# Reshaping a minibinder against a YfiR family protein

The target is a YfiR family protein from Verrucomicrobiota, possibly a single domain of it.

Target sequence: MRIARRQFLGHLLAAALAVALAWELSAQTPLSPYQHKALYLFNFAKYTEWPKDAFAGDDAPFVLGILGKDPFGKDLEVIKGKTVRGRKLEVKYFSTLEEVSGCQLLFIALSETNNLAQILKALENTSVLTIAEADGFLQASGMINLVTEKKTAGTQSVAFEVNLAAAQKANLKLDAQLLKLARNVLRT

Starting binder sequence: MSKEERLEALEAIYEALEQIAIALLKMLEEVKKQEPTEETEEAEEILEDAIAETERGMGQIFYQQLKL

Predicted starting complex, target first:
């Protein structure tokens, strides 16, 4: 059975037209890379389900933790003060692993790259969604890794990959639509 | 246009871009299953560029939703 070349080309043409339209709609001031990554963090919070005991109570905030040297700075303002999963989003900054507490989502900065195994070991019995932007993060049992992609024309975009097995072990339920958008999903 | 109407329009655009991104990722997966040739490598590059553009558009639309 042969795949119809015309159907493949038709899908590619439709996709190219949609991308051109999306590009025109986003011709305003482009998001910086870390604004885009901040929006991804919000989406991960929106499309992940935590066990009930991950929160101190029904009125507890959703806490985004940043461990290490903060790369977002003012770019995090795109998500600060928003409501996610019926909870006010709060940001906490941690300088050391020992300080980490009370967060549902932990972004592990590049400054902590040499400590990833230790950090992930300390969190292995918790329901904290771990996110980084470091090579090998998923293989070390990190859950979501942000990846910056370069186009042929030199334009950059941000994508992500998921370790589903690690997330499931932490009792985190990732929405199926989120998984479909991942560049890679480790299931085992 | 009311705030609610603008949010509805942005959601529709975001959902459309989301489906396009999913379709492009599926196409990329299928191309990667084939034996590498100059033609398949060029197809991969085109698809990766299209995915990156779609993802940038999704990010911008989502940011507009959050601002409302």
């Amino acid at each position: 059975m042969r795949i119809a070349r015309r159907q493949f080309l038709g899908h590619l043409l439709a996709a190219a037209l949609a991308v051109a339209l999306a590009w025109e709609l986003s011709a305003q001031t482009p998001l910086s890379p870390y604004q885009h990554k901040a929006l991804y963090l919000f989406n991960f919070a929106k499309y992940t389900e935590w066990p009930k005991d991950a929160f101190a109570g029904d009125d507890a905030p959703f806490v985004l933790g940043i461990l290490g040297k903060d790369p977002f700075g003012k770019d995090l303002e795109v998500i600060k003060g928003k409501t996610v999963r019926g909870r006010k989003l709060e940001v906490k900054y941690f300088s050391t692993l020992e300080e980490v507490s009370g967060c549902q989502l932990l972004f592990i900065a590049l400054s902590e790259t040499n400590n990833l195994a230790q950090i992930l070991k300390a969190l292995e019995n918790t329901s904290v969604l771990t996110i980084a932007e470091a090579d090998g993060f998923l293989q070390a049992s990190g859950m979501i890794n942000l990846v910056t992609e370069k186009k042929t024309a030199g334009t950059q975009s941000v994508a992500f990959e998921v370790n589903l097995a690690a997330a499931q072990k932490a009792n985190l339920k990732l929405d199926a639509q989120l998984l479909k958008l991942a560049r890679n999903v480790l299931r085992t | 246009m009311s705030k609610e109407e603008r949010l509805e329009a942005l959601e529709a655009i975001y959902e459309a871009l989301e489906q396009i991104a999913i379709a492009l990722l599926k196409m990329l997966e299928e191309v990667k299953k084939q034996e590498p040739t100059e033609e398949t490598e060029e197809a991969e590059e085109i698809l990766e560029d299209a995915i990156a553009e779609t993802e940038r558009g999704m990010g911008q639309i989502f940011y507009q939703q959050l601002k409302l």

Every structure and binding outcome described here is computed by a prediction model rather than measured.

## The middle of helix 2

The first mutant carries E55→D in the binder's second helix. Per the model, it probably impairs recognition of the target severely. Binder E55 forms a salt bridge with target R183, despite lying near the like charge of target E149. With aspartate, the model cannot place the binder reliably. Aspartate keeps the charge but is one carbon shorter, so the reach of the side chain may matter. The starting design remains the baseline, the best design so far and the parent of the next mutant.

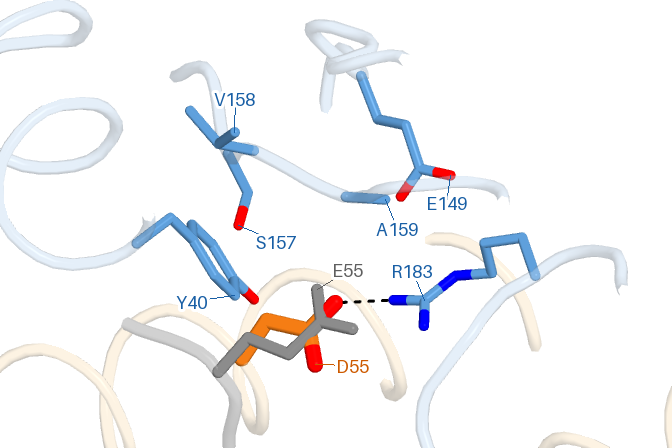
E55→D near target E149, S157 and R183, with the old side chain in gray, the new one in orange and target residues in blue. Throughout, dashed lines are the polar contacts of just the one model drawn; the text follows the consensus of the predictions, so the two can differ.

Next door is R56→I. Computed against the baseline, its outcome is strongly positive for binding. Arginine rests against target T155 and S157, while isoleucine keeps only S157. Elsewhere, binder Y14 gains a hydrogen bond to target N43 and binder L66 meets target V78, though binder Q64 loses its bond to target Q28. A fairly bulky, uncharged side chain may let the whole binder settle more favorably. R56→I enters the baseline.

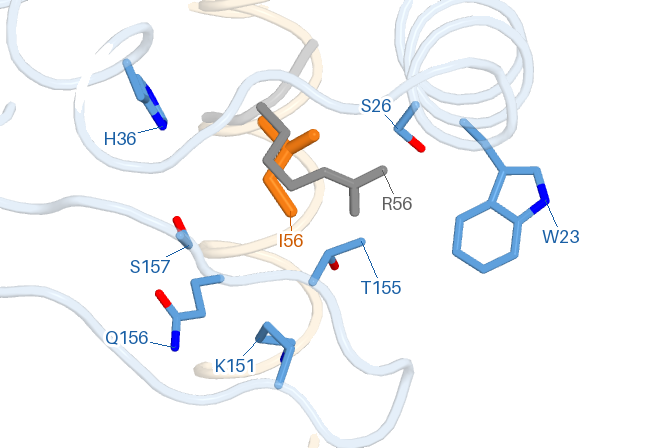
R56→I with target H36, T155 and S157.

For Y14→W, A52→S and Y63→W together, the predicted binding outlook is sharply negative. On helix 1, W14 only grazes target N43, where tyrosine makes a hydrogen bond. On helix 2, S52 stays against target K151 and adds a hydrogen bond to target S157, while binder E55 loses its own bond to that serine. Binder W63 keeps target L31 and V78 and adds Q35 and L39, and binder Q64 regains target Q28. Added contacts evidently do not guarantee a better design, but no single mutation can be blamed. All are discarded.

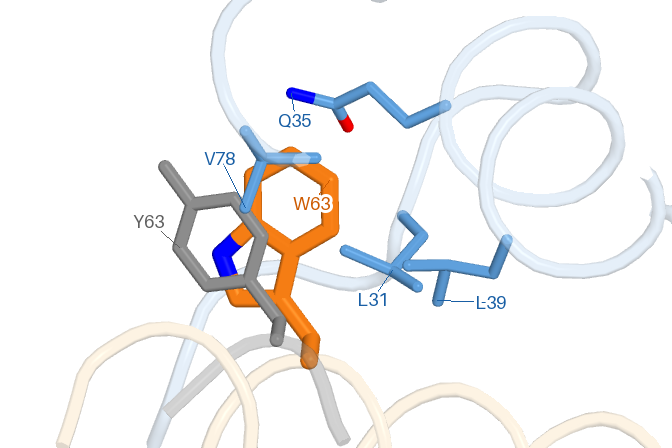
Y63→W among target L31, Q35, L39 and V78.

With E55→K and L66→W, predicted binding comes out far weaker than for the baseline. No dependable arrangement of the complex emerges. Lysine reverses the charge that pairs with target R183. Tryptophan adds bulk near the end of helix 2, where leucine fits against target F42 and V78 and its backbone bonds to target K82. Either could be disruptive, and neither is kept.

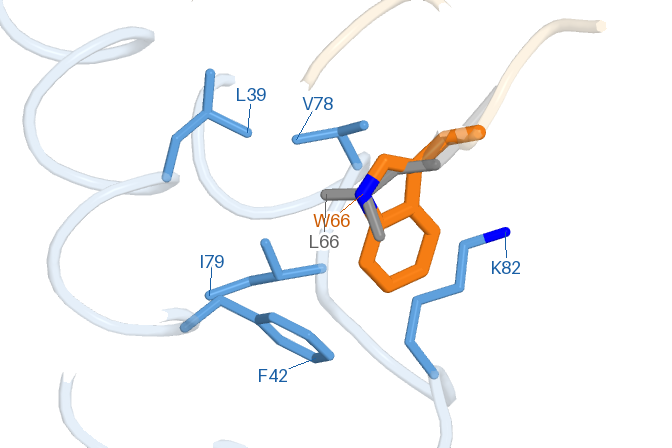
L66→W laid onto the earlier design's pose, beside target F42, V78 and K82.

## Helix 1 and the surfaces around target L181 and H36

If E18→M, L25→H and G59→H are engineered into the binder, the target is expected to find it a tighter partner. On helix 1, M18 lies against target L181 as glutamate does, but brings no charge to that nonpolar side chain. Binder H25 also preserves contact with target L181 and adds a hydrogen bond to its backbone. On helix 2, glycine hardly reaches the target, whereas H59 fills the space against target H36, L39 and Y40 and hydrogen-bonds to H36.

Binder I22 and I56 also pick up target Q177 and H36, respectively, while binder E55 loses target S157 and binder M58 leaves target L181. Histidine's ability to pack and hydrogen-bond at once plausibly helps, although the gain belongs to the group. All three mutations join the baseline.

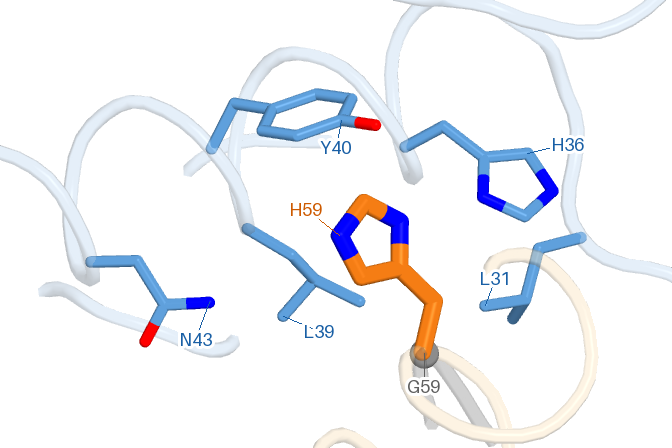
G59→H facing target H36, L39 and Y40.

For R6→K, early in helix 1, predicted binding moves in no clear direction. Arginine forms a salt bridge with target E24, while lysine finds no lasting partner despite having the same charge. That bridge therefore seems to contribute little. The baseline keeps R6.

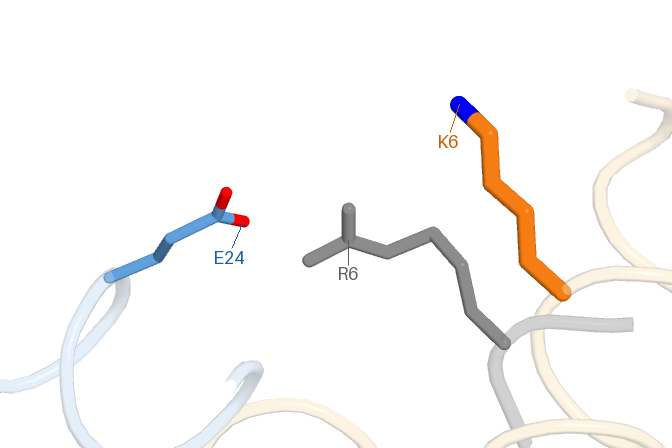
R6→K beside target E24.

The next mutant combines M18→W, I22→Y and D49→L, which the model suggests greatly impair recognition. Binder W18 extends from target L181 to Y47 and Q177. Binder Y22, however, holds only target K180, where isoleucine spans Q177, K180 and L181. On helix 2, L49 leans on target K151, which aspartate only brushes, and binder I61 loses target L25. Large rings one helical turn apart may crowd this patch, though their effect cannot be separated from that of L49. The baseline stands.

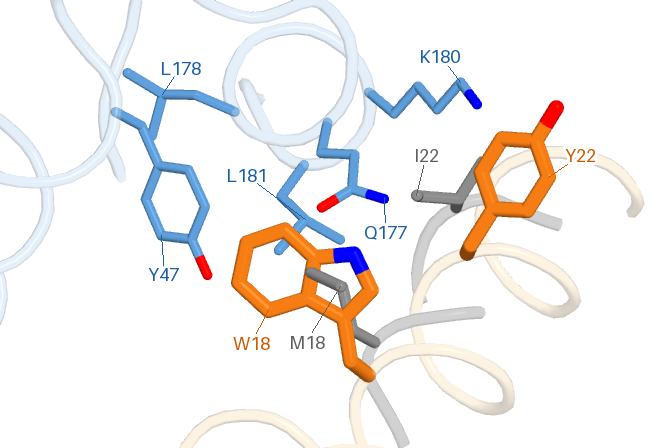
M18→W and I22→Y near target Y47, Q177, K180 and L181.

## The flanks at target T152 and L21

Set against the baseline, M1→Q, E45→Q and E48→M give a computed outcome that is roughly flat. Binder Q45 retains the hydrogen bond to target T152, which an amide can make without a charge. Binder positions 1 and 48 go from glancing contact with target L17 and K151, respectively, to nothing steady.

Elsewhere, binder D49 and Q60 gain bonds to the target backbone at T152 and T29, and binder E53 pairs with target K151. Meanwhile, binder I13, Y14 and I61 lose target L21, N43 and L25, respectively. These shifts may cancel or may simply matter little. The mutations are not carried forward.

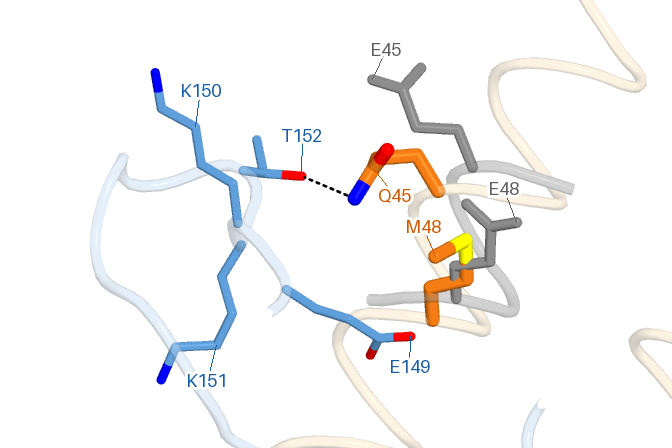
E45→Q and E48→M near target K151 and T152.

For I61→Y on helix 2, the modelled binding outlook is likely negative. Isoleucine makes a nonpolar contact with target L25, whereas tyrosine has no stable target contact. Binder I13 and Y14 again lose target L21 and N43. The larger ring may fit poorly, but the previous mutant loses the same contacts without penalty, so they are not a full explanation. I61 stays.

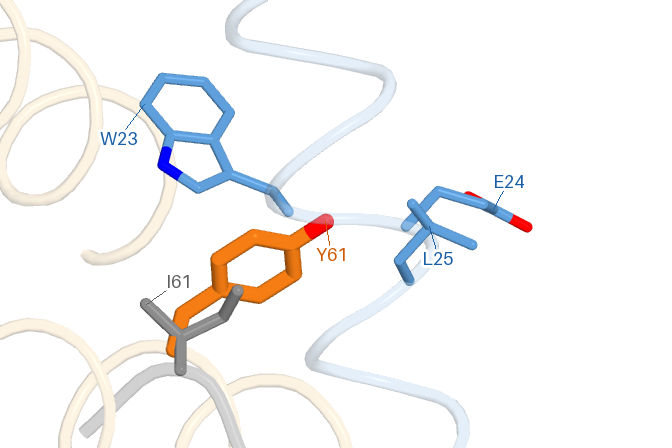
I61→Y beside target W23, E24 and L25.

With L10→K, computed binding is much weaker than for the baseline. This helix 1 leucine sits against target L21, and the lysine mutant has no convincing docked position. Putting a charge into a leucine-to-leucine contact is a plausible cause, since burying a charge means stripping away its water. L10 is retained.

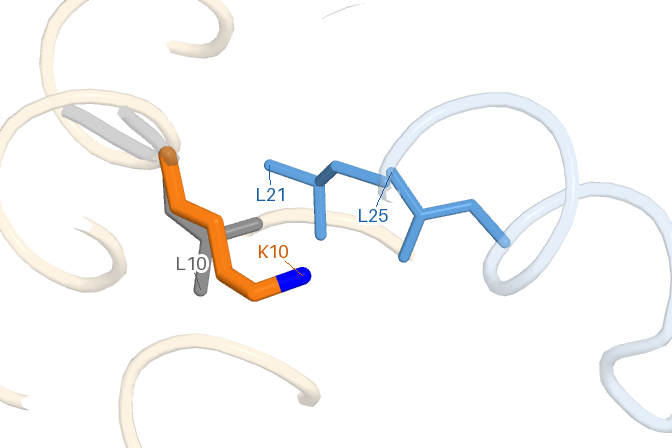
L10→K laid onto the earlier design's pose, near target L21 and L25.

## From target H36 to R183

If the binder takes on A52→W, I56→R and I61→L, the target is predicted to find it a much looser partner. Binder A52 only skims target K151 and S157, while tryptophan presses against target H36, S157 and V158. Binder R56 and L61 keep their predecessors' partners, target H36 and L25. The contacts do not explain the drop. Restoring arginine does undo an earlier gain, which makes it a suspect, but the other mutations may contribute. None is adopted.

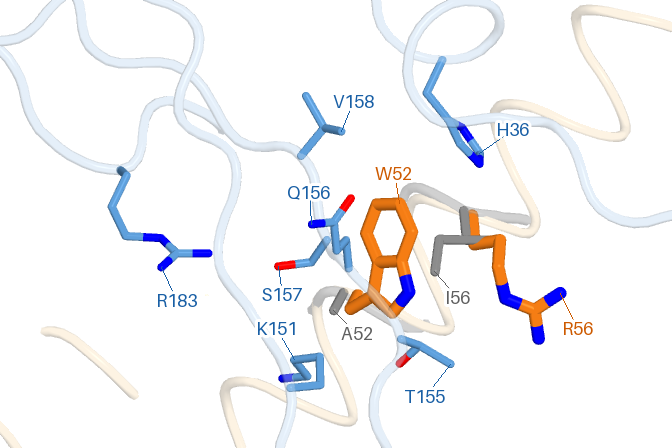
A52→W and I56→R near target H36, S157 and V158.

For E48→D with F62→L, the predicted direction of binding is upward. Binder E48 scarcely meets target K151, whereas the shorter D48 forms a salt bridge with target R183. Farther along helix 2, L62 keeps phenylalanine's nonpolar partners, target L39 and F42, and gives up the polar N43. The new charge pair, a better fit for leucine, or both could account for the gain. Both mutations enter the baseline.

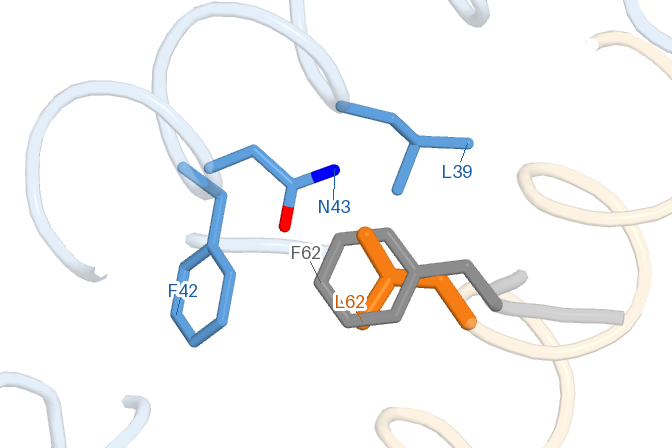
F62→L beside target L39, F42 and N43.

According to the model, H25→D probably impairs recognition. Binder H25 lies against target L181 and bonds to its backbone, while aspartate merely grazes target K180. Binder E55 takes over target R183 from binder D48, and binder L66 loses target V78. New contacts from binder L17 and Q60 to target A22 and S26 apparently do not compensate. A short, charged side chain seems a poor substitute for the ring beside target L181, and H25 stays.

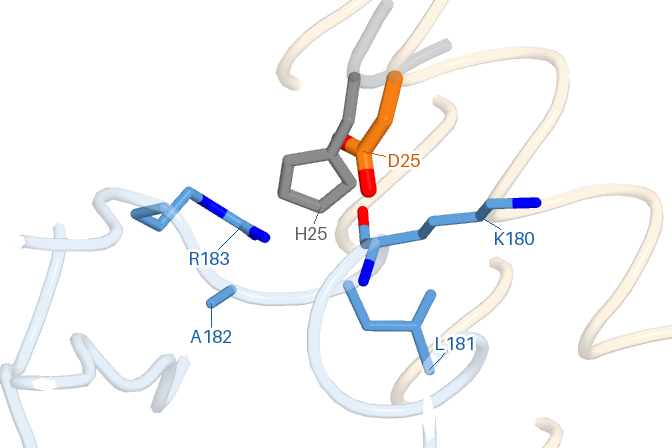
H25→D near target K180, L181 and R183.

Computed against the baseline, H25→L, I56→E and H59→G are negative for binding. Binder L25 touches target L181 and R183, but its side chain cannot hydrogen-bond. Binder G59 vacates the space against target H36, L39 and Y40. Binder E56 trades packing against target H36 for a hydrogen bond to it, and also reaches target P30 and the L31 backbone. Target R183 again switches from binder D48 to E55. The result fits a useful role for the histidines, although E56 clouds the comparison. The baseline is unchanged.

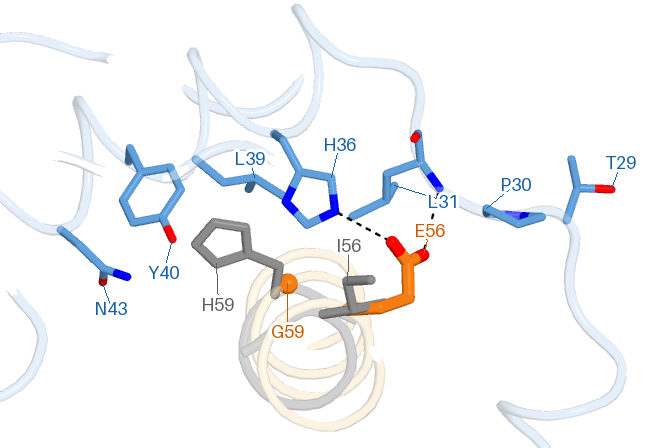
H59→G and I56→E among target P30, L31, H36 and L39.

The predicted outlook for E45→R, H59→F and Y63→V is likely negative. Binder R45 still touches target T152, and binder F59 still covers target H36, L39 and Y40, but each loses its predecessor's hydrogen bond. The small V63 reaches target L39 in place of L31 and V78. Binder H25 also loses its bond to the target backbone, and binder I56 and L66 slip from target H36 and V78. Lost polar bonds and reduced coverage of target V78 could both matter. The set is dropped.

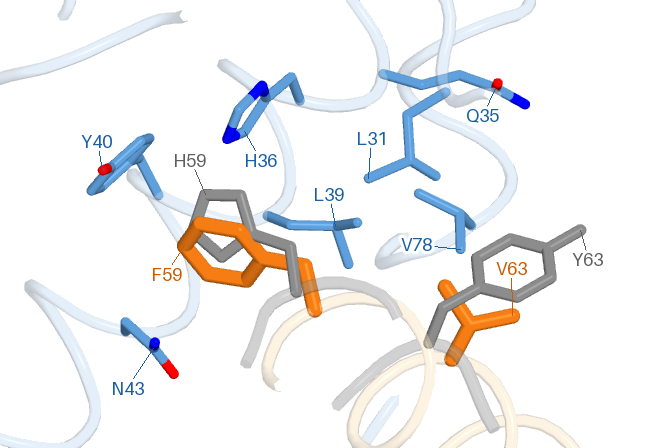
H59→F and Y63→V with target L31, H36, L39, Y40 and V78.

With I51→G and I56→V, modelled binding comes out far weaker than for the baseline. Binder I51 has only a marginal contact with target R183, while binder I56 rests on target H36. The mutant cannot be placed with any certainty. Glycine may destabilize helix 2, and valine may be too short to stand in for isoleucine. Both isoleucines remain.

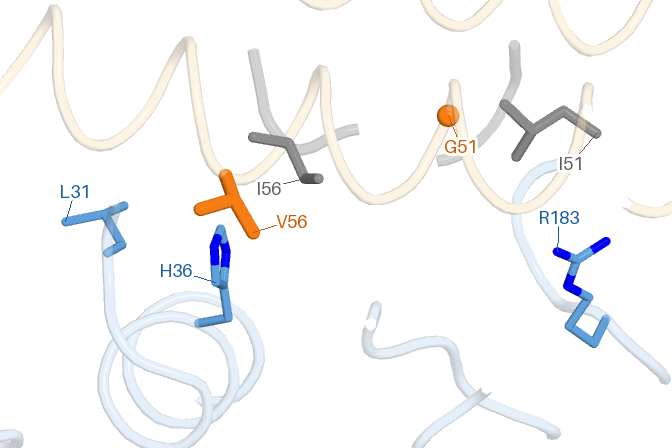
I56→V and I51→G laid onto the earlier design's pose, near target L31, H36 and R183.

## Around target Y47, E149 and K82

If Y14→F and D48→H are built in, the target is expected to find the binder an essentially unchanged partner. Lacking the hydroxyl, binder F14 gives up the bond to target N43 and lies against target Y47. Binder H48 exchanges the salt bridge to target R183 for packing and a hydrogen bond with target E149. Binder M18 adds target Y47 and Q177. These look like even trades, and the baseline stays as it is.

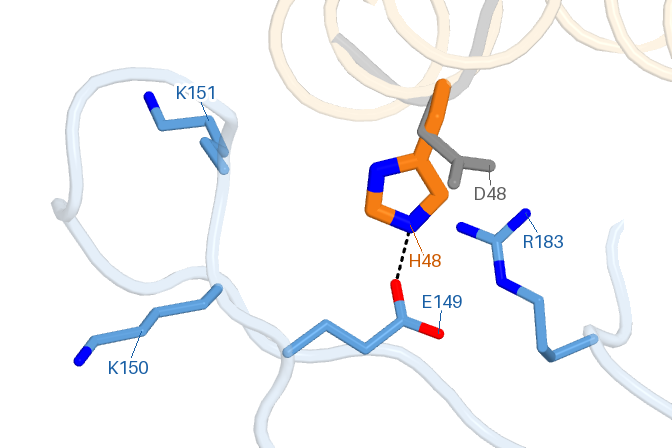
D48→H near target E149, K151 and R183.

For E45→D, E55→G and L66→Y, predicted binding heads steeply downward. The shorter D45 loses the hydrogen bond to target T152. Binder Y66 keeps target V78 and K82, adds I79 and bonds to the target backbone at E77 and K80, but gives up target F42 and the backbone bond to K82. Binder Q19 and I61 lose target Q177 and L25. Binder E55 hardly touches the target in this baseline and G55 has no steady contact, so any harm from glycine may come through a less stable helix. None of the three is kept.

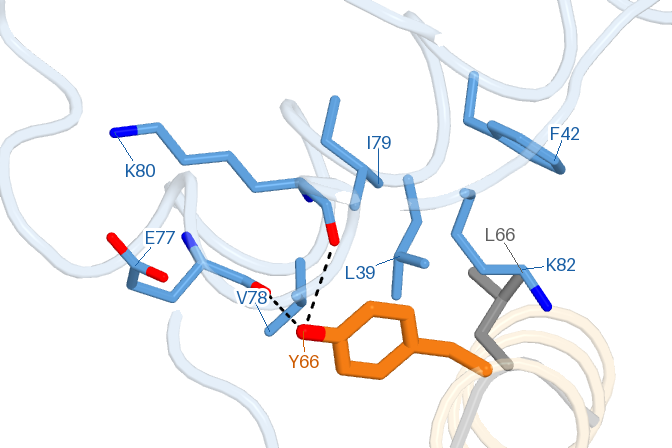
L66→Y among target F42, E77, V78, K80 and K82.

## The interface as a whole

The best design carries E18→M, L25→H, E48→D, R56→I, G59→H and F62→L, and is predicted to bind far better than the start.

Final binder sequence: MSKEERLEALEAIYEALMQIAIALHKMLEEVKKQEPTEETEEAEEILDDAIAETEIGMHQILYQQLKL

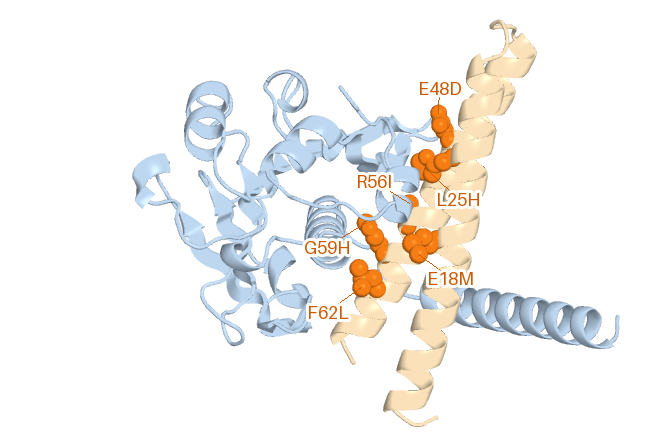
The final complex, with the target in pale blue, the binder in pale orange and side chains that differ from the start as orange spheres.

On helix 1, the predictions favor leucine at position 10 against target L21, and moderately sized nonpolar side chains at 18 and 22 around target L181. They prefer histidine at 25, where it both packs and bonds to the target backbone.

On helix 2, they favor isoleucine at 56, the only mutation to bring a gain on its own, and histidine at 59 against target H36, L39 and Y40. Binder I61, L62, Y63 and L66 cover the nonpolar surface of target L25, L31, L39, F42 and V78. Binder E45 and D48 supply polar links to target T152 and R183, though Q45 and H48 are tolerated in combination with other mutations. Glutamate is preferred at 55 even though its final contacts are slight.

The predictions argue against lysine at binder position 10, aspartate at 25 or 55, arginine at 56 and tyrosine at 61. Less certainly, because these come only in groups, they also discourage glycine within helix 2 and large aromatic rings at 18, 22, 52 and 66.